Fitting a minibinder to a HigA antidote protein

The starting design is a helical minibinder of 85 residues that rests its first and third helices against a bacterial addiction module antidote protein of the HigA family. All structures and binding outcomes here are computed predictions, not measurements.

Target: MNEMKTVSTLISPIHPGEILSEDFLEAMGISQNRLAKDIHVPEMLIKKIVRGKKPISDDIALRLGRYFGMSPEFWTGLQIHYDLAVAEDEFDQNIRPVAA

Starting binder: EEEEEEEEEEEEELEKAKERIERIIEMLHIAGEISAEQFEELVKAFKGFKIKSPGKVKLFAGSLLFIIRSKENIDSLLDKIISEQ

Modelled complex:
Amino acid sequence: MNEMKTVSTLISPIHPGEILSEDFLEAMGISQNRLAKDIHVPEMLIKKIVRGKKPISDDIALRLGRYFGMSPEFWTGLQIHYDLAVAEDEFDQNIRPVAA
Amino acid sequence: EEEEEEEEEEEEELEKAKERIERIIEMLHIAGEISAEQFEELVKAFKGFKIKSPGKVKLFAGSLLFIIRSKENIDSLLDKIISEQ
């Protein structure tokens, strides 16, 4: 059984920082510096998140949820999905499901 | 020659933009911002638009997120964006 790995291997997982940058900040004309000040975190932290170097923590998800008027689970869900996608790419265990 | 490479890069950018928007729609549903019915309708509408430019994908995403963040008349406005392909 051969995996169809060509397409899935070429499509990198989407870090939630990319969505924050492209679909929120740029779309709304909000700078990273302004975001950092408005949600009371260091600008360097926002910069690292946007560059995919740091995850969106629960604390950041709460702050972003309040700032953008959305459920914090939007952000933690994006982060969990990213983490699992990265882990799945490296996952090499052969585990059989338990019998029903 | 070089026009082929630019087309290939633009098409790759378009596919990444589409994948990002589909992730956003999925997470809106999982986070409880939209219902299962709204999720299915949005996915069908987005695929039916056959959007050809990354800029238009971004406009669709911006409209969707604005509606969600506004919190008022979400159902009515989502129906409008879905029907106005």

On the binder's first helix, R20 forms salt bridges with target E18 and D23, while I24, M27, L28 and A31 gather around target F74. On the third helix, K58 pairs with target E22 and E26, L65 lies against target D23 and F24, and R69 meets target M28, F68 and M70. Every mutation is made in the binder, starting from the baseline, meaning the best design so far.

Q: After R23->H/M27->H/R69->T, does the binder hold the target more or less tightly?

A: Less tightly, the prediction says, so the baseline stays. Both histidines touch target L78 and H81, but R23's hydrogen bond to that H81 is gone, and the short T69 misses target M28. Those losses, or a polar ring on a greasy patch, may explain the drop.

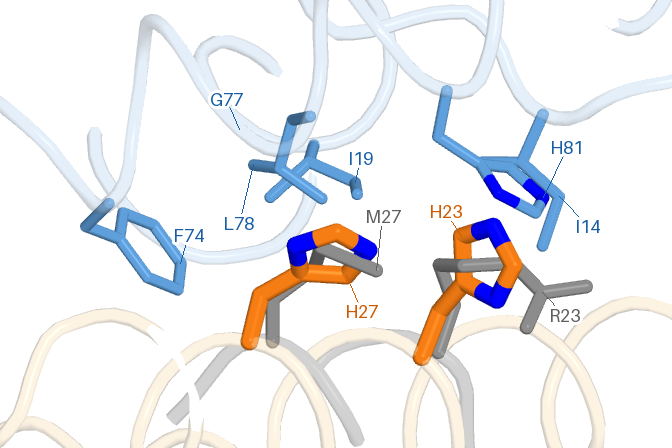
M27->H and R23->H near target F74, L78 and H81, with old side chains gray, new ones orange and target residues blue. In every panel, a dashed line is a polar contact in that particular model; the text follows the consensus of the predictions, so the two can differ.

Q: Does E33->R/L65->I leave affinity intact?

A: No, predicted affinity drops sharply. In the baseline, E33 hydrogen-bonds to the backbone of target S71, and L65 touches target D23 and F24. The mutant cannot be placed reliably, so there are no new contacts to explain the loss.

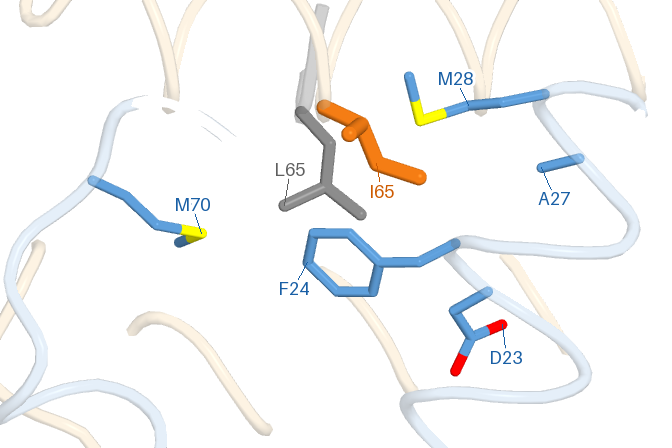
L65->I beside target D23, F24 and M28.

Q: Is M27->L/I68->A enhancing, neutral or detrimental?

A: Strongly detrimental to predicted binding. The baseline's M27 covers target F74, G77 and L78, and I68 meets target M70. Reshaping one side chain and trimming the other could loosen that packing, but the mutant's position is too uncertain to tell.

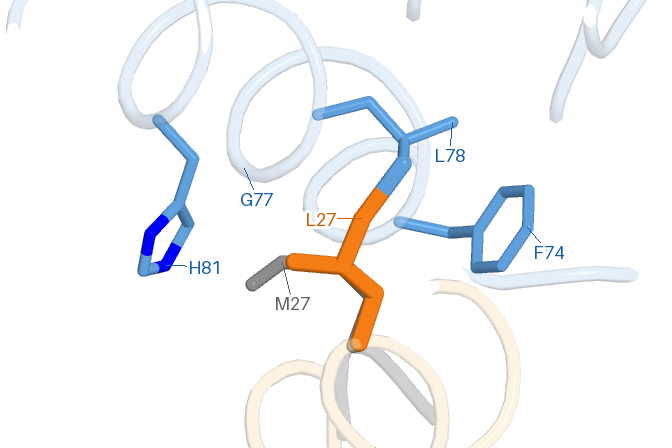
M27->L beside target F74, G77, L78 and H81.

Q: After K16->H/M27->F, is binding tighter or weaker?

A: Tighter, as modelled, and this becomes the baseline. Where K16 has no steady partner, H16 touches target I14 and hydrogen-bonds to target E18. F27 keeps methionine's contacts and extends its ring to target H81. Either gain could be responsible.

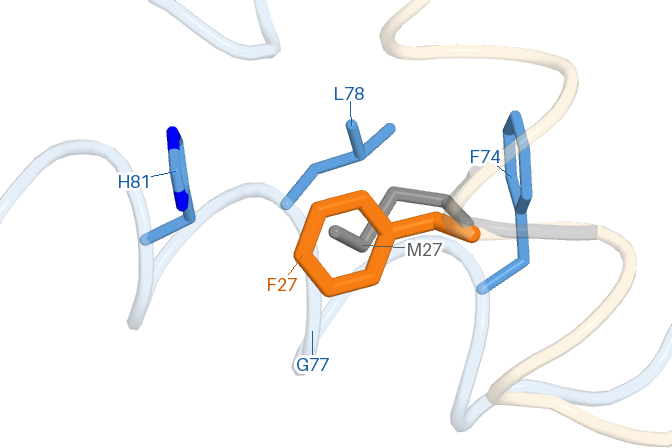
M27->F beside target F74, G77, L78 and H81.

Q: Does affinity hold up under K58->N/L65->Y?

A: No, it is predicted to fall. Neutral N58 gives up the salt bridges to target E22 and E26. Y65 leaves target D23 and hydrogen-bonds to the backbone of target F68, but binder R69 and K71 lose contacts, perhaps crowded by the ring.

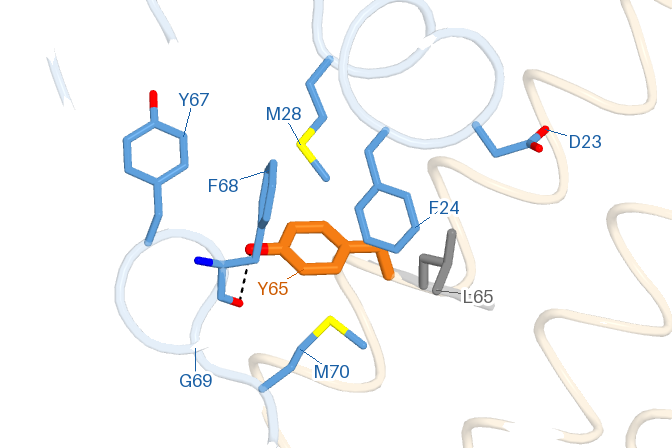
L65->Y among target F24, M28, F68 and M70.

Q: How does I24->V/A31->L rate: enhancing, neutral or detrimental?

A: Very detrimental, by prediction. The smaller V24 lets go of target D23, while the larger L31 finds only alanine's partners, target E73 and F74. Binder H16 also loses target I14, and binder K71 its hydrogen bond, so added bulk may be shifting the whole binder.

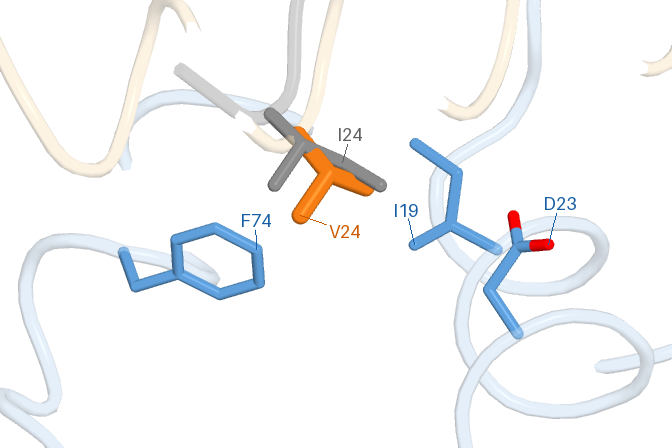
I24->V beside target I19, D23 and F74.

Q: With I21->L/R23->I, does the binder grip more or less firmly?

A: More firmly in the prediction, and both mutations join the baseline. Position 23 trades target L78 and H81 for target I14, a plausible hydrophobic match for isoleucine. Position 21 goes from grazing target D23 to no lasting contact, and binder E33 settles against target S71. Neither mutation is tested alone.

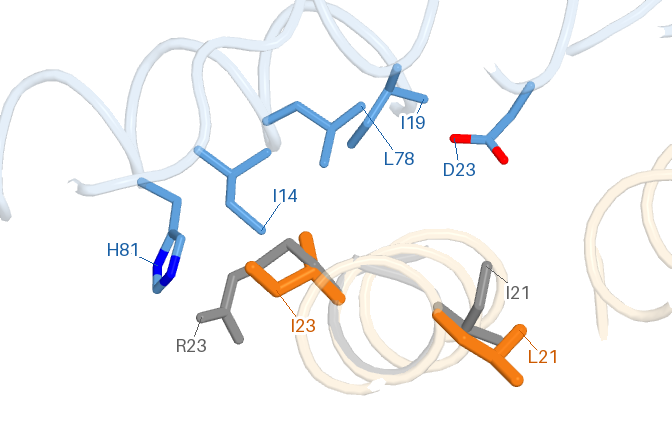
R23->I and I21->L near target I14, D23, L78 and H81.

Q: Does R20->K/L65->V preserve affinity?

A: No, computed affinity drops. K20 keeps the salt bridges to target E18 and D23 and adds one to target E22, while V65 keeps target F24 but falls short of D23. An extra charge pair is evidently no guarantee of improvement.

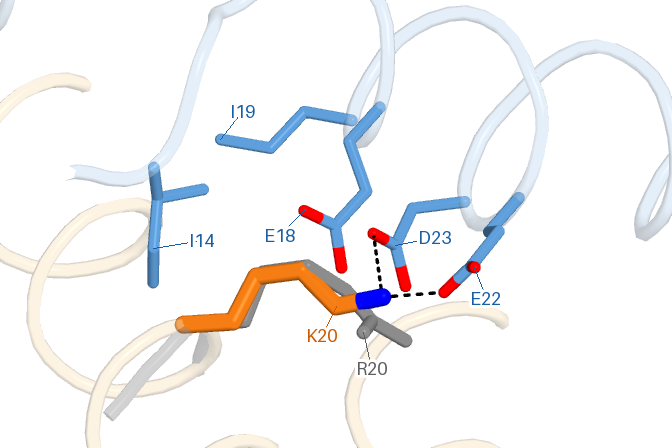
R20->K beside target E18, E22 and D23.

Q: Does E19->S/L65->F help, hurt or do neither?

A: It hurts predicted binding badly. S19 only brushes target I14, where glutamate rests against it. F65 swaps target D23 for M28 and F68, while binder R69 loses target M28 and M70. As with tyrosine, the ring seems to compete with its neighbor.

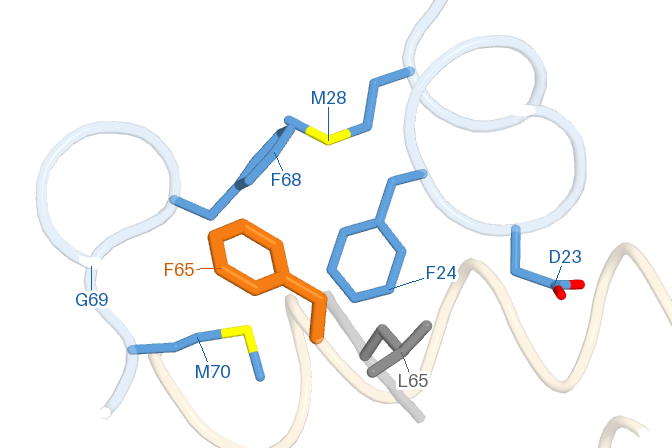
L65->F among target F24, M28 and F68.

Q: After I24->L/K58->M, is binding stronger or weaker?

A: Much weaker, as computed. L24 keeps target I19 and D23 and adds target F74, but uncharged M58 cannot form lysine's salt bridges to target E22 and E26. The missing charge is the likelier cause.

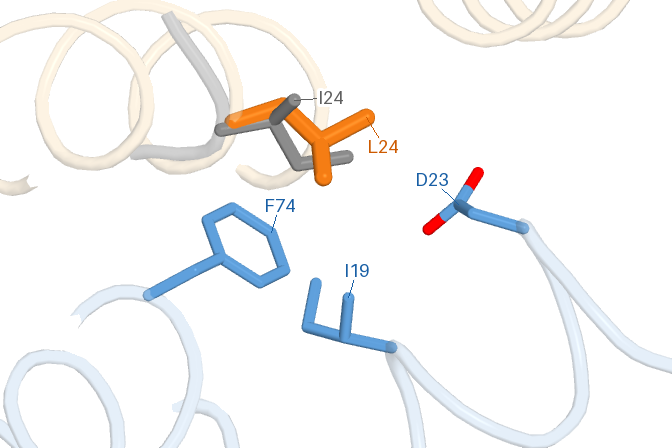
I24->L beside target I19, D23 and F74.

Q: Is affinity intact after R20->M/L65->W?

A: No, the predicted loss is large. M20 keeps arginine's packing without its salt bridges to target E18 and D23. W65 leaves target D23 for M28 and M70, and binder K58 loses both its bridges too. New hydrophobic contact apparently cannot make up for these charge pairs.

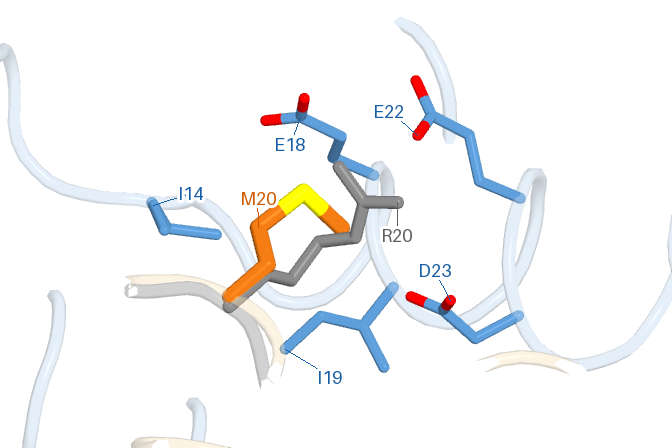
R20->M beside target I14, E18 and D23.

Q: Is R20->K/S70->E/K71->R favorable, neutral or unfavorable?

A: Unfavorable for modelled affinity. K20 again adds a bridge to target E22, but binder K58 loses its own, so the lysines may be competing. Position 70 still has no steady partner, and R71 keeps the hydrogen bond to the backbone of target G69.

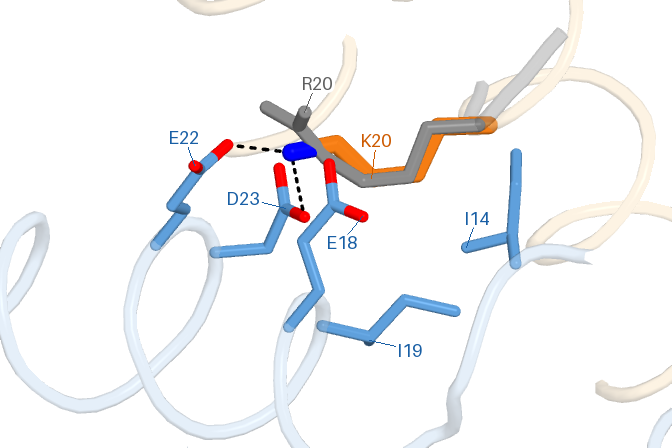
R20->K near target I19, E22 and D23.

Q: After E33->D/L65->M, does the binder hold on more or less tightly?

A: Far less tightly, the prediction says. D33 gains a hydrogen bond to target S71, and M65 trades target D23 for M28. Meanwhile binder R69 loses target M70 and binder K71 loses target G69, which suggests this edge of the interface is disturbed.

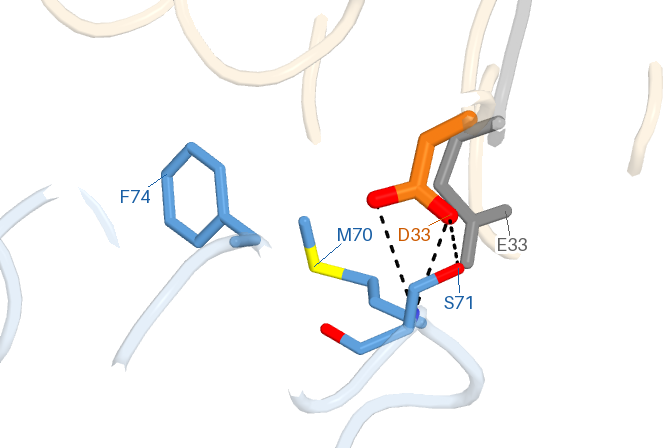
E33->D beside target M70, S71 and F74.

Q: Does R20->V/R69->Y leave affinity intact?

A: No, predicted affinity falls steeply. V20 keeps only target I14 and I19, with no salt bridges. Y69 loses target M70 and the hydrogen bond to the backbone of target F68. Both arginines may matter for their combination of reach and a polar tip.

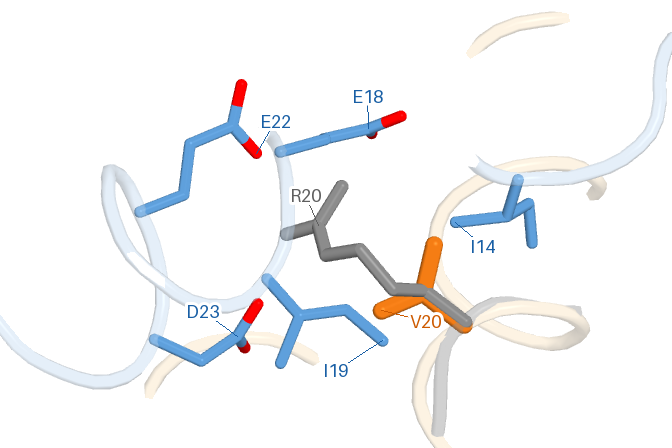
R20->V near target I14, E18, I19 and D23.

Q: Is E1->G/H16->R/E41->K enhancing, neutral or detrimental?

A: Enhancing, by prediction, and all three enter the baseline. R16 keeps target I14, turns histidine's hydrogen bond with target E18 into a salt bridge, and adds hydrogen bonds to target S12 and the backbone of P13. That is the likeliest source of the gain, though positions 1 and 41, which make no steady target contact, could act indirectly.

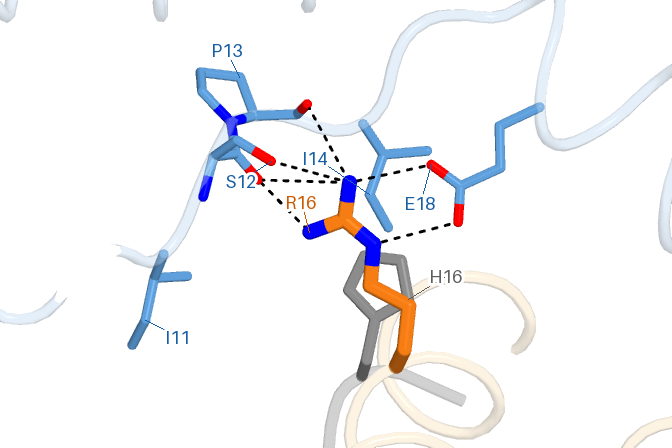
H16->R beside target S12, P13, I14 and E18.

Q: After I24->V/F27->V, is binding tighter or weaker?

A: Apparently neither: predicted binding is about the same, and the baseline stays. V24 loses target D23 and V27 loses target H81, but binder I23 picks up that histidine, perhaps compensating. Since V24 is tolerated here, A31->L looks the likelier culprit in the earlier pairing, although the baselines differ.

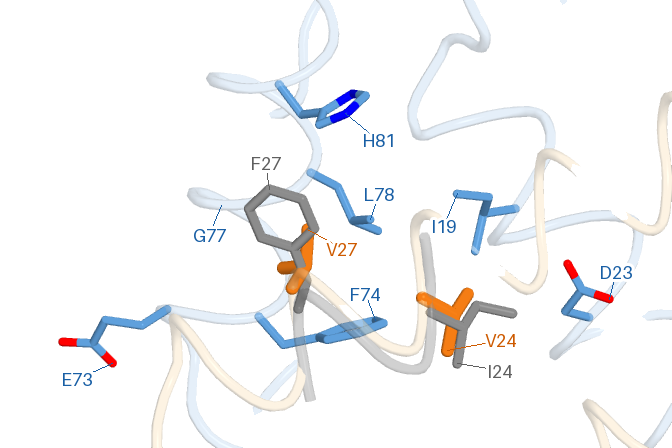
F27->V and I24->V near target I19, D23, F74 and H81.

The best design carries E1->G/K16->R/I21->L/R23->I/M27->F/E41->K and is predicted to bind far better than the start, with a confidently modelled interface.

Final binder: GEEEEEEEEEEEELERAKERLEIIIEFLHIAGEISAEQFEKLVKAFKGFKIKSPGKVKLFAGSLLFIIRSKENIDSLLDKIISEQ

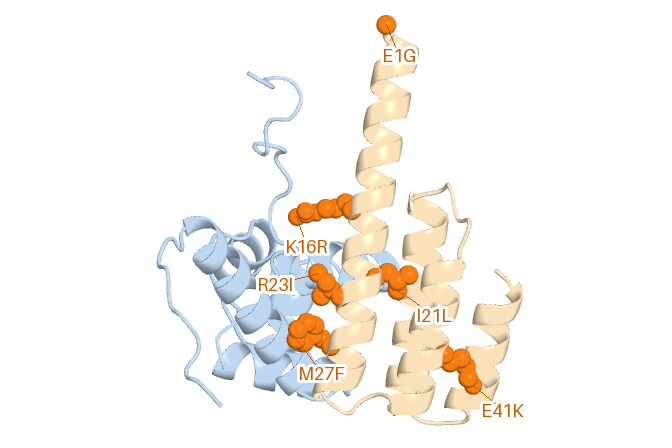
The final complex, with the target pale blue, the binder pale orange and side chains that differ from the start as orange spheres.

So what does this target want? The predictions favor long, positive side chains facing its acidic E18, E22, D23 and E26: arginine at binder positions 16 and 20, and lysine at 58. They also favor hydrophobic residues at binder positions 23, 24, 27 and 28, covering target I14, I19, F74 and L78, with some freedom in size at 24 and 27. Binder E33, R69 and K71 supply hydrogen bonds to the target backbone from F68 to S71.

The predictions disfavor removing the charge at binder position 20 or 58, and possibly enlarging A31. They also favor keeping leucine at binder position 65: every design that replaces it, with something smaller, similar or larger, fares worse, though always alongside another mutation.